# Antibody replacements against the DnaA helix-turn-helix

The target was the DnaA protein helix-turn-helix from Alphaproteobacteria: MSGYDIRKLALTPAQKILSEVADRHGLTVADLRGRSRGTTIVRARQEAMYRLRAELTLSCPTVAGVINRDHTTVSHGAHAHADRHGLPKTWRTREAR

The starting antibody Fv, with heavy (HC) and light (LC) chains each numbered sequentially, was: VH: QVQLVQSGAEVKKPGSSVKVSCKASGGTFLNYVFSWVRQAPGQGLEWMGWILVVFDTTNYAQKFQGRVIITADESSNTAYMELNSLKSEDTAVYYCAKLGVDLSLKKSDDNDDVFEIWGQGTMVTVSS VL: DIVLTQTPLSLPVSLGDQASISCRSSQSVLDSDGYNELHWYLQKPGQSPKLLIYKASNRFSGVPDRFSGSGSGTDFTLKISRVEAEDLGVYFCSQGFFIHPYTFGAGTKLELK

Computed backbone of the complex, before any changes:
């Protein structure tokens, strides 16, 4: 595959996660990165936060930039999603536990 | 290895605008965050803002909000910083820098929040 | 905005001396993963700044082990165990992480006596 074709055909790993989560919830990536506060949208964002943290091992600050949120919202949201669904928290932190 | 090459020095009159370019080579431009930092002669460093290229998302320092426009052109692998309504105190060397974050990677890095690679700087002189 | 106060602003040394530079922040620089987002850069005469230490204590690739960073909370220190001529220049501390504003200390000029 030529270099200029790869940009047309490939999404970054972060874009893929956002697109997949958005599609499953009937949303767009813009909805995930936007200001809406409905329960469905908030839960979809938390799923995206979790997947970005767990699958890509991105830091909370980096996920915050990717999903256009504050880093504390990312920390809370990834934990909330993991707890709600009984999922592992495989990312590194310096939390007191 | 990524290299950042900036446009040449400029002399501007007060009230005009300047647009500095920063061409990236050797990397995956779309997946980067570029920041602009300036340094007045004999002074310290001052962060101006950054752009997350893939989402065309910008964040500007409050001091420059309304005067600075940071853009990126994926087709030329070039980031731009435009500063409007220039004053003499805007005389400075303007640096572009790439943050450590690389969204093409499946694994986060330790240095994602730092200015990892810097351009050579562009001197902008604002004088009558 | 988080204000970073560096001391001293000028640090005259002889080659081989130990050097120590302080950076104090007006508030905590912790991110929500618990890392101190406090970084150190060196600007040699006529050059662009270069990263030395990130997240308080991590040496960037290619940085000699005579450089070390320490601290937490609001008090941070950069140490050079034996100053070499190539270490001369201005040292800046910086705080910030993605999504939040970055700020810099005023700089510490490491220069020969």
């Amino acid at each position: 595959m030529s270099g200029y074709d790869i940009r047309k055909l490939a999404l970054t790993p972060a874009q893929k996660i956002l697109s997949e989560v958005a599609d499953r919830h009937g949303l767009t990536v813009a909805d995930l990165r936007g200001r809406s506060r409905g329960t469905t949208i908030v839960r979809a964002r938390q799923e995206a936060m979790y997947r970005l943290r767990a699958e890509l091992t991105l830091s909370c600050p980096t996920v915050a930039g990717v999903i256009n949120r504050d880093h504390t919202t990312v920390s809370h949201g990834a934990h909330a999603h993991a707890d709600r669904h009984g999922l592992p928290k495989t990312w590194r932190t310096r939390e007191a536990r | 290895q990524v290299q950042l090459v900036q446009s040449g020095a400029e002399v501007k009159k007060p009230g005009s605008s300047v647009k500095v370019s920063c061409k990236a080579s050797g990397g995956t431009f779309l997946n980067y965050v570029f920041s602009w930092v300036r340094q007045a002669p004999g002074q310290g460093l001052e962060w101006m803002g950054w752009i997350l290229v893939v989402f065309d998302t910008t964040n500007y320092a409050q001091k420059f909000q309304g005067r600075v426009i940071i853009t990126a052109d994926e087709s030329s692998n070039t980031a731009y910083m435009e500063l409007n309504s220039l004053k003499s105190e805007d005389t400075a060397v303007y640096y572009c820098a790439k943050l450590g974050v690389d969204l093409s990677l499946k694994k986060s890095d330790d240095n994602d929040d730092v200015f990892e690679i810097w351009g050579q700087g562009t001197m902008v002189t604002v004088s009558s | 905005d988080i204000v970073l106060t560096q001391t001293p602003l000028s640090l005259p040394v002889s080659l081989g001396d130990q050097a120590s530079i302080s950076c104090r922040s007006s508030q905590s620089v912790l991110d929500s993963d618990g890392y101190n987002e406090l970084h150190w850069y060196l600007q040699k005469p006529g050059q662009s700044p270069k990263l030395l230490i990130y997240k308080a204590s991590n040496r960037f690739s290619g940085v000699p082990d005579r450089f070390s960073g320490s601290g937490s909370g609001t008090d941070f220190t950069l140490k050079i165990s034996r100053v070499e001529a190539e270490d001369l220049g201005v040292y800046f501390c910086s705080q910030g992480f993605f999504i939040h504003p970055y700020t810099f200390g005023a700089g510490t000029k490491l220069e020969l006596k």

All structures and binding outcomes here were computed, and none was measured.

## Design 1: HC serine 104 to threonine; LC serine 32 to aspartate and phenylalanine 97 to tyrosine

This variant was predicted to bind far less strongly than the parent sequence, initially the starting antibody. No reliable pose emerged. In the parent, LC Ser32 in CDR-L1 hydrogen-bonded to target His71, LC Phe97 lay against target Pro61 and His71, and HC Ser104 grazed target Pro13. Adding charge and a hydroxyl near His71 may have disturbed that fit.

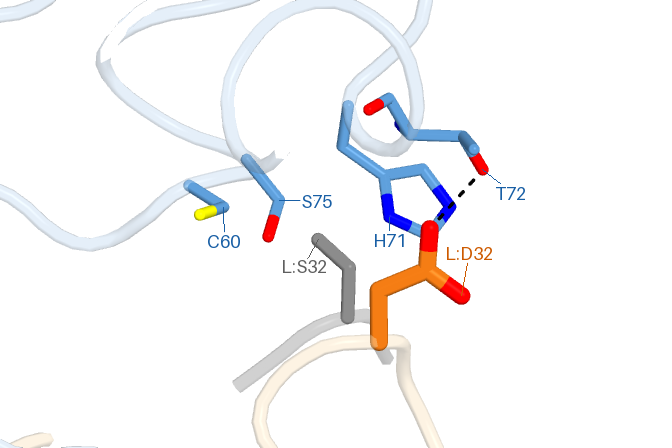
LC serine 32 to aspartate near target His71 and Thr72, with the old side chain gray, the new orange and target residues blue. Each close-up shows one of several predicted models, with close polar atoms joined by dashes; the description keeps to bonds found in a majority of the models.

## Design 2: HC serine 108 to histidine; LC serine 32 to aspartate and phenylalanine 98 to lysine

Predicted affinity fell sharply, with no dependable pose. HC Ser108 had rested on target Leu58, and LC Phe98 had covered the helical target residues Pro61, Thr62 and Gly65. Lysine may have suited that uncharged surface poorly, although LC Asp32 was again a suspect.

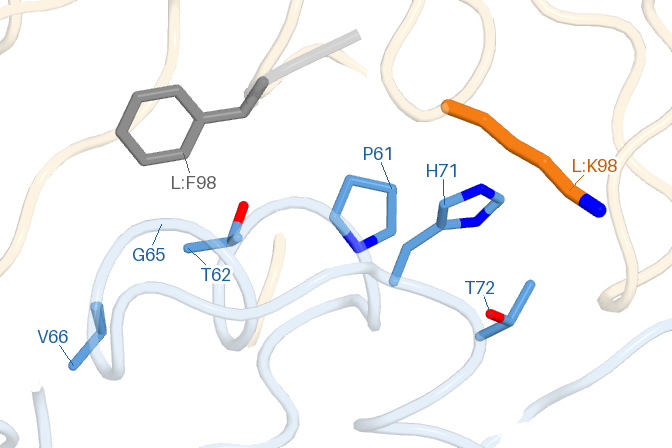
LC phenylalanine 98 to lysine, overlaid on the parent pose near target Pro61, Thr62 and Gly65.

## Design 3: HC phenylalanine 55 to tryptophan; LC serine 32 to tryptophan

When assessed, this pair was predicted to greatly underperform the parent sequence. HC Phe55 in CDR-H2 had nestled among target Gln15, Leu18, Arg33 and Val66. Tryptophan could have crowded either that site or the small serine's place beside target His71, but the uncertain pose could not show which.

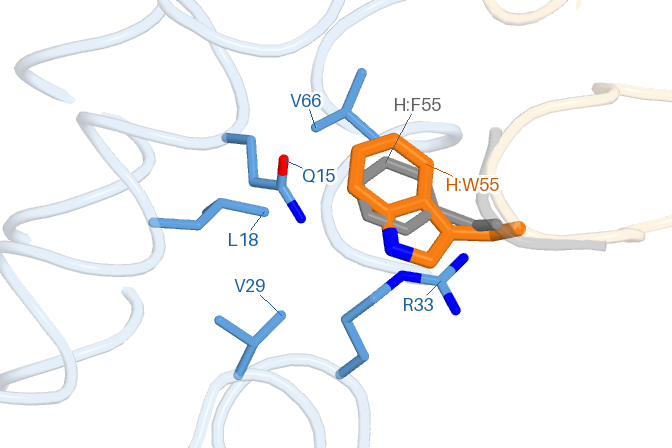
HC phenylalanine 55 to tryptophan among target Gln15, Leu18, Arg33 and Val66.

## Design 4: HC leucine 103 to phenylalanine and serine 108 to proline; LC histidine 100 to glutamate

This variant seemed, in the model, to bind less strongly than the parent sequence. HC Phe103 kept leucine's contact with target Val66 and added Thr62, while HC Asp110 gained a salt bridge to target Arg92. However, HC Pro108 left target Leu58, and LC Glu100 lost histidine's hydrogen bond to target Asp70 and only grazed His71. Repulsion between glutamate and aspartate plausibly contributed.

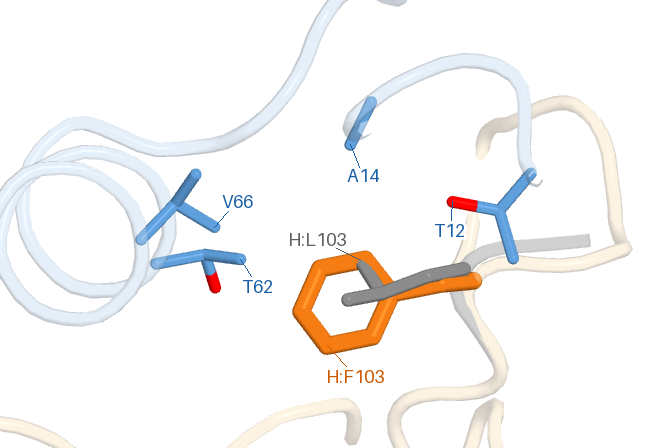
HC leucine 103 to phenylalanine beside target Thr62 and Val66.

## Design 5: HC phenylalanine 55 to leucine and aspartate 112 to asparagine; LC aspartate 31 to threonine

Computed affinity dropped steeply, and the pose was unresolved. HC Asp112 in CDR-H3 had hydrogen-bonded to target Ser59 and Thr62, and LC Asp31 had touched target Pro61. Neutral asparagine may have accepted those bonds less well, while HC Leu55 offered less packing surface than the ring.

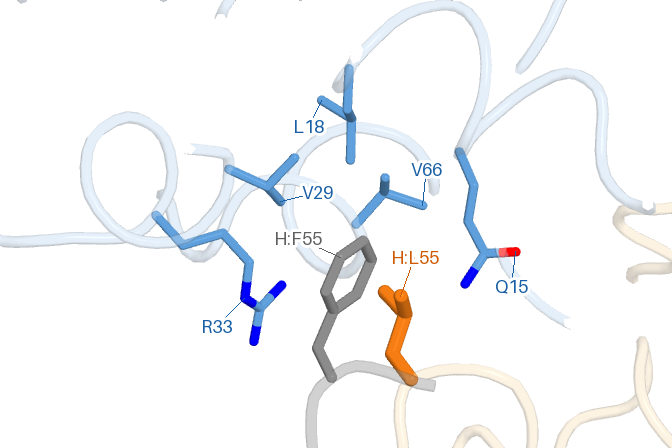
HC phenylalanine 55 to leucine near target Leu18, Arg33 and Val66.

## Design 6: HC phenylalanine 55 to aspartate; LC glycine 34 to glutamine

The assessment put predicted binding far below that of the parent sequence, without a credible pose. Although target Arg33 offered a positive charge, HC Asp55 probably could not replace the ring's packing against target Leu18 and Val66. LC Gly34 had only brushed target Arg94, but glutamine could have restricted the loop's backbone.

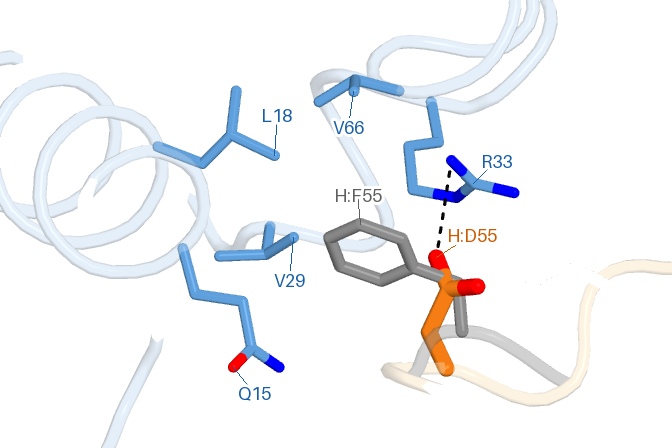
HC phenylalanine 55 to aspartate near target Leu18, Arg33 and Val66.

## Design 7: HC asparagine 31 to serine; LC tyrosine 35 to leucine

This variant appeared in the prediction to bind about as strongly as the parent sequence, which was retained. LC Leu35 lay against target Arg94 as tyrosine had, suggesting that this contact needed no ring. HC Ser31 gave up a marginal contact with target Thr12, and LC Asp33 lost its backbone hydrogen bond to target Arg94, at little apparent cost.

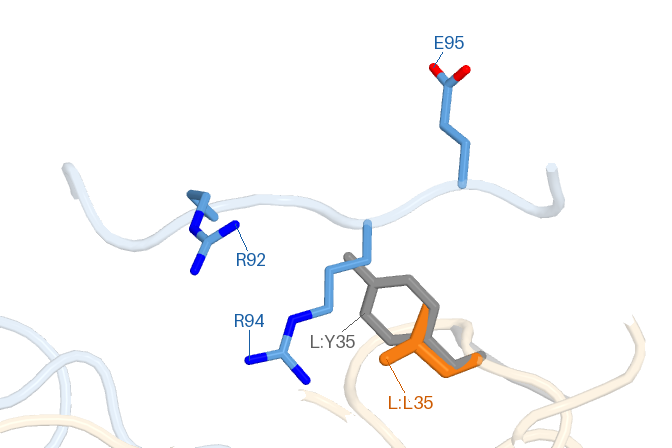
LC tyrosine 35 to leucine beside target Arg92 and Arg94.

## Design 8: LC serine 32 to threonine and phenylalanine 98 to methionine

Predicted affinity decreased greatly, leaving no trustworthy pose. Both replacements were chemically mild, but threonine's extra methyl may have upset the hydrogen bonds to target His71. Methionine may also have fitted differently over target Pro61, Thr62 and Gly65.

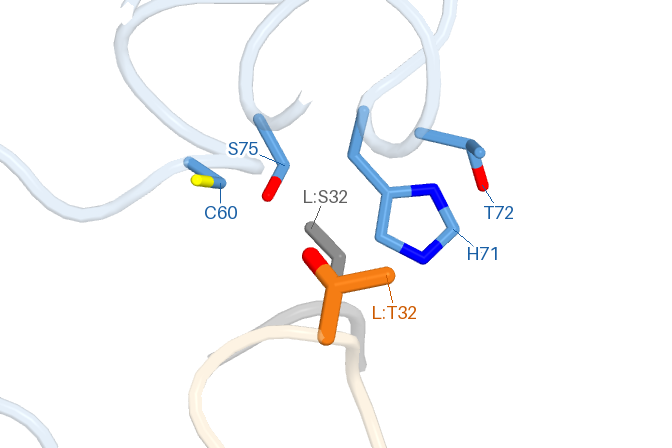
LC serine 32 to threonine near target His71, Thr72 and Ser75.

## Design 9: HC leucine 52 to lysine, leucine 105 to aspartate and serine 108 to asparagine

On assessment, the binder was expected to fall far short of the parent sequence. Its pose was uncertain. HC Leu52 had skimmed target Arg33 and Gly65, HC Leu105 had grazed target Pro13, and HC Ser108 had met target Leu58. Charges replacing the leucines could have been costly, particularly lysine near arginine.

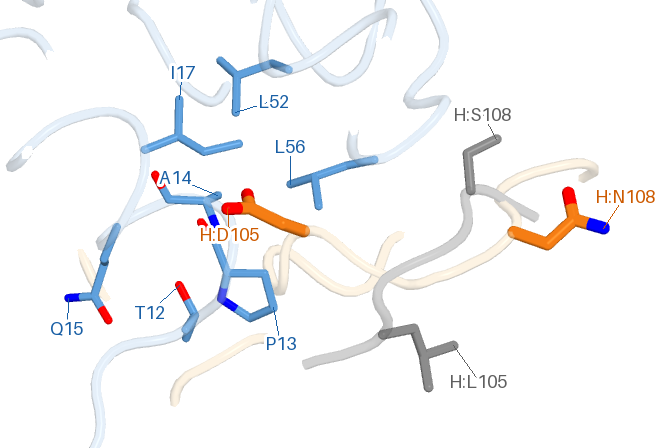
HC serine 108 to asparagine and leucine 105 to aspartate, overlaid on the parent pose near target Pro13 and Leu56.

## Design 10: HC valine 101 to asparagine and serine 108 to lysine; LC leucine 30 to tyrosine

Modelled binding looked much weaker than for the parent sequence, and no pose was convincing. HC Val101 and LC Leu30 had made only glancing contacts, with target Thr62 and His71 respectively. Altered loop shapes or a long lysine beside target Leu58 were possible causes, but the contacts did not settle it.

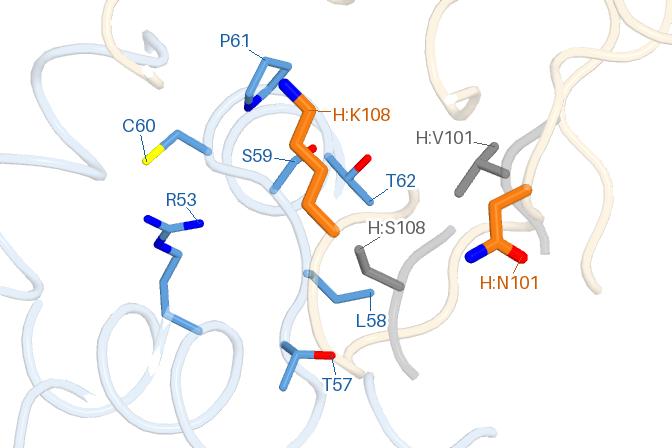
HC serine 108 to lysine and valine 101 to asparagine, overlaid on the parent pose near target Leu58 and Thr62.

## Design 11: HC serine 108 to glycine; LC serine 32 to lysine and glutamate 37 to arginine

This variant's computed affinity fell a long way, with no reliable pose. Glycine removed the side chain that had met target Leu58. Lysine replaced the serine bonded to target His71, and arginine reversed a charge near target Pro61. Added positive charge may have suited this arginine-rich target poorly.

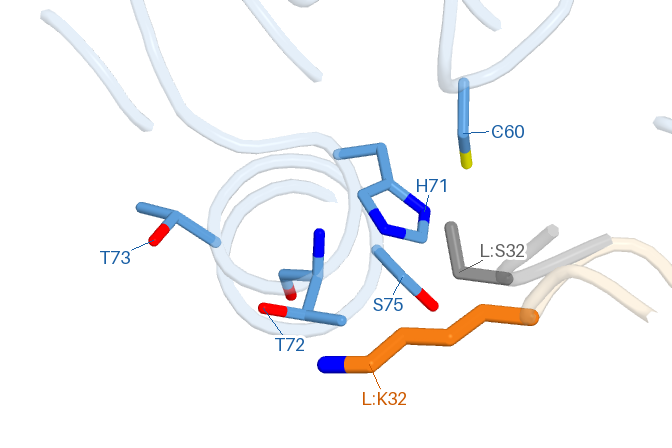
LC serine 32 to lysine, overlaid on the parent pose near target His71 and Thr72.

## Design 12: HC phenylalanine 55 to tyrosine, leucine 103 to isoleucine and aspartate 112 to serine

Once assessed, this combination was predicted to perform far worse than the parent sequence. It could not be placed with confidence. Tyrosine brought a hydroxyl toward the site around target Leu18, isoleucine changed the shape facing target Val66, and serine was perhaps too short to bridge target Ser59 and Thr62.

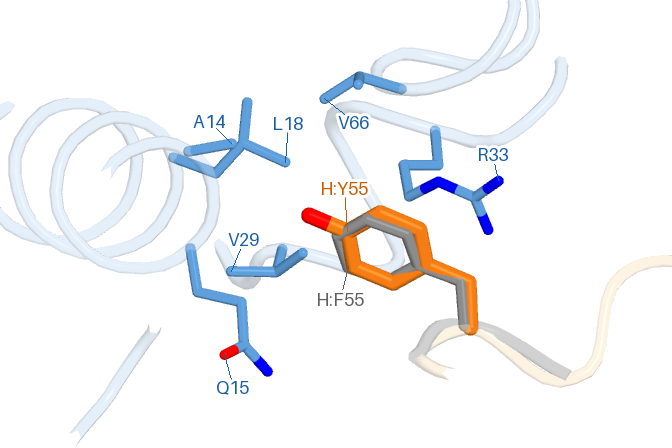
HC phenylalanine 55 to tyrosine, overlaid on the parent pose near target Gln15, Leu18, Arg33 and Val66.

## Design 13: HC leucine 52 to phenylalanine and lysine 106 to proline; LC phenylalanine 98 to glutamine

This variant was predicted to bind more strongly and became the parent sequence, carrying all three replacements forward. The pose shifted. Where leucine had made scant contact, HC Phe52 lay across target Thr62, Gly65 and Val66. LC Gln98 left the patch that phenylalanine had covered and merely brushed target His71, so one ring seemed to take over from another. HC Pro106 stayed peripheral, like lysine.

HC Val101 gained packing on target Thr62, and HC Asp112 added a hydrogen bond to the target Ser59 backbone. Meanwhile, HC Leu103 left target Val66, LC Asp31 left target Pro61, and LC Ser32 lost its backbone bond to target His71. No replacement could be credited alone.

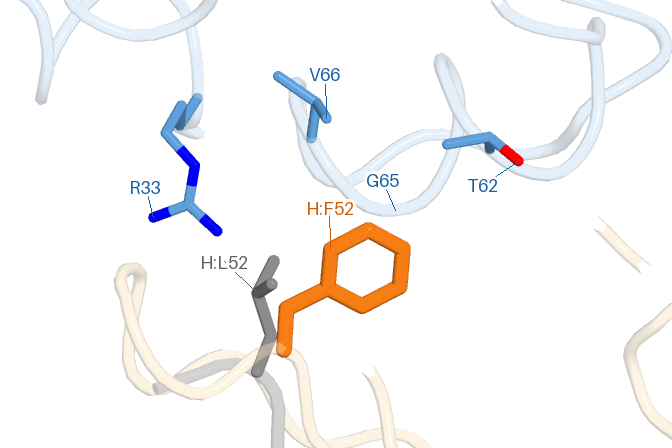
HC leucine 52 to phenylalanine beside target Thr62, Gly65 and Val66.

## Design 14: HC leucine 105 to arginine and aspartate 113 to leucine

Predicted affinity dropped far below that of the new parent sequence, and the pose became uncertain. HC Asp113 had hydrogen-bonded to target Ser59 and rested against Pro61. Leucine's side chain could not make that bond, a plausible cause, although HC Arg105 also introduced charge near target Pro13.

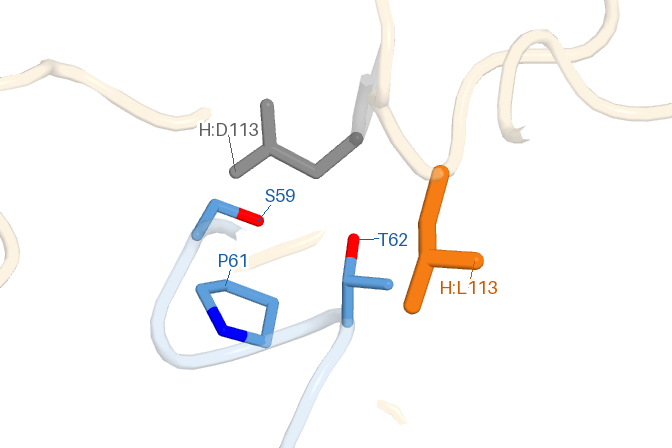
HC aspartate 113 to leucine near target Ser59, Pro61 and Thr62.

## Design 15: HC serine 108 to aspartate and aspartate 113 to asparagine

When assessed, the binder was predicted to underperform the parent sequence. HC Ser108 had made backbone hydrogen bonds to target Leu56 and Thr57 and packed against Leu58. Aspartate traded these for a salt bridge to target Arg92, while HC Asn113 lost the bond to target Ser59.

As the pose moved, HC Phe52 left target Thr62 and HC Asp112 loosened its hold on target Ser59. Restored contacts, including HC Leu103 with target Val66, apparently did not compensate.

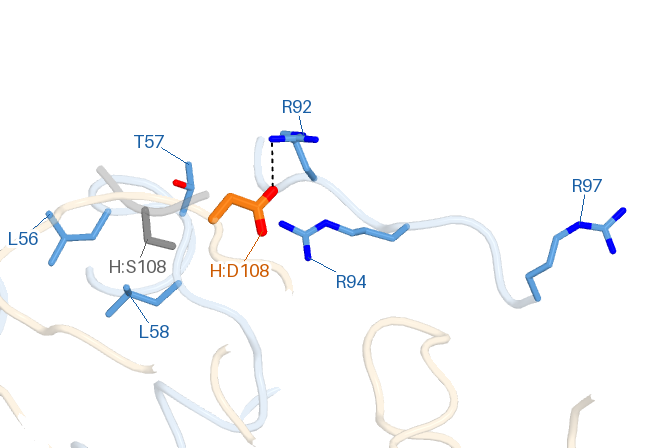
HC serine 108 to aspartate near target Leu56, Thr57, Leu58 and Arg92.

## Design 16: HC asparagine 31 to aspartate, phenylalanine 52 to leucine and aspartate 113 to isoleucine

This variant seemed to bind far less strongly than the parent sequence in the prediction, and had no dependable pose. It removed both the ring over target Thr62, Gly65 and Val66 and the carboxylate bonded to target Ser59. These looked likelier causes than the new charge at the fringe, near target Thr12.

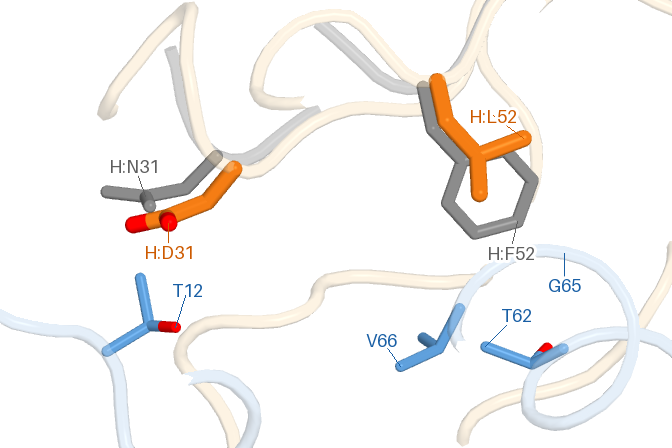
HC phenylalanine 52 to leucine and asparagine 31 to aspartate, overlaid on the parent pose near target Thr12, Thr62 and Val66.

## Design 17: HC proline 106 to lysine; LC serine 32 to asparagine

Predicted affinity increased over the parent sequence, and both replacements were kept. HC Lys106, the starting residue restored, grazed target Pro13, Glu55 and Leu56 just as proline had. LC Ser32 had bonded to target Ser75 in the shifted pose, whereas LC Asn32 made a backbone hydrogen bond to target Arg92.

LC Asp33 gained packing and a salt bridge with target Arg92, and LC Tyr35 bonded to the target Trp91 backbone. Asparagine, which readily adopts turn conformations, may have repositioned CDR-L1, though it was not tested alone.

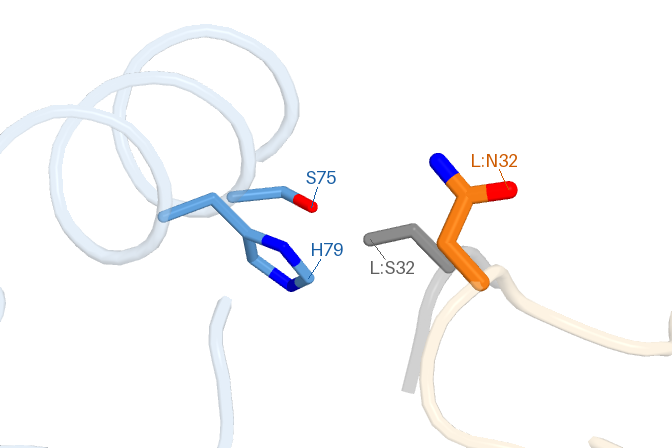
LC serine 32 to asparagine near target Ser75 and His79.

## The best design and what the target favored

Design 17 was best overall, with a confidently modelled interface and far stronger predicted binding than the start. Its net replacements were HC leucine 52 to phenylalanine, LC serine 32 to asparagine and LC phenylalanine 98 to glutamine.

Its sequence was: VH: QVQLVQSGAEVKKPGSSVKVSCKASGGTFLNYVFSWVRQAPGQGLEWMGWIFVVFDTTNYAQKFQGRVIITADESSNTAYMELNSLKSEDTAVYYCAKLGVDLSLKKSDDNDDVFEIWGQGTMVTVSS VL: DIVLTQTPLSLPVSLGDQASISCRSSQSVLDNDGYNELHWYLQKPGQSPKLLIYKASNRFSGVPDRFSGSGSGTDFTLKISRVEAEDLGVYFCSQGFQIHPYTFGAGTKLELK

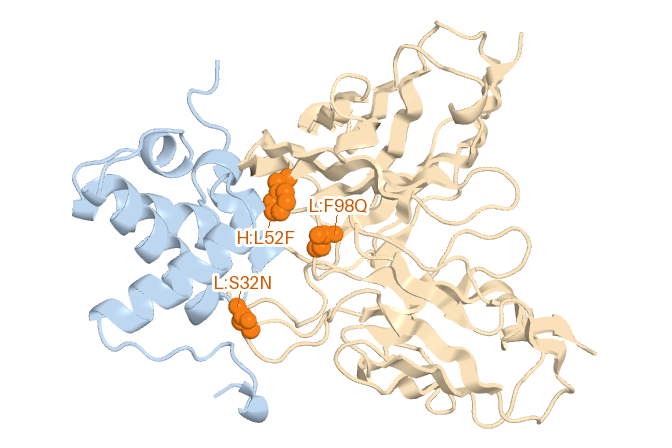
The final complex, with the target pale blue, the binder pale orange and side chains differing from the start as orange spheres.

The predictions favored nonpolar cover on the target's helices: HC Phe55 among Gln15, Leu18, Arg33 and Val66, HC Phe52 over Thr62, Gly65 and Val66, and HC Trp50 and LC Ile99 against Pro61. HC Thr57 added a hydrogen bond to target Arg33.

For the target's loops, they favored small polar and acidic residues. HC Ser108 bonded through its backbone to target Leu56 and Thr57, while HC Asp112 and Asp113 held target Ser59. LC Asp33 paired with target Arg53 and Arg92 and, with LC Asn32 and Tyr35, engaged the Trp91 to Thr93 stretch.

The predictions argued against replacing HC Phe55, Ser108, Asp112 or Asp113, and against charge, a large ring or threonine at LC position 32 in the starting pose. They did not favor gaining a salt bridge at the expense of existing packing and hydrogen bonds. Because replacements always came in groups, these preferences remained inferences.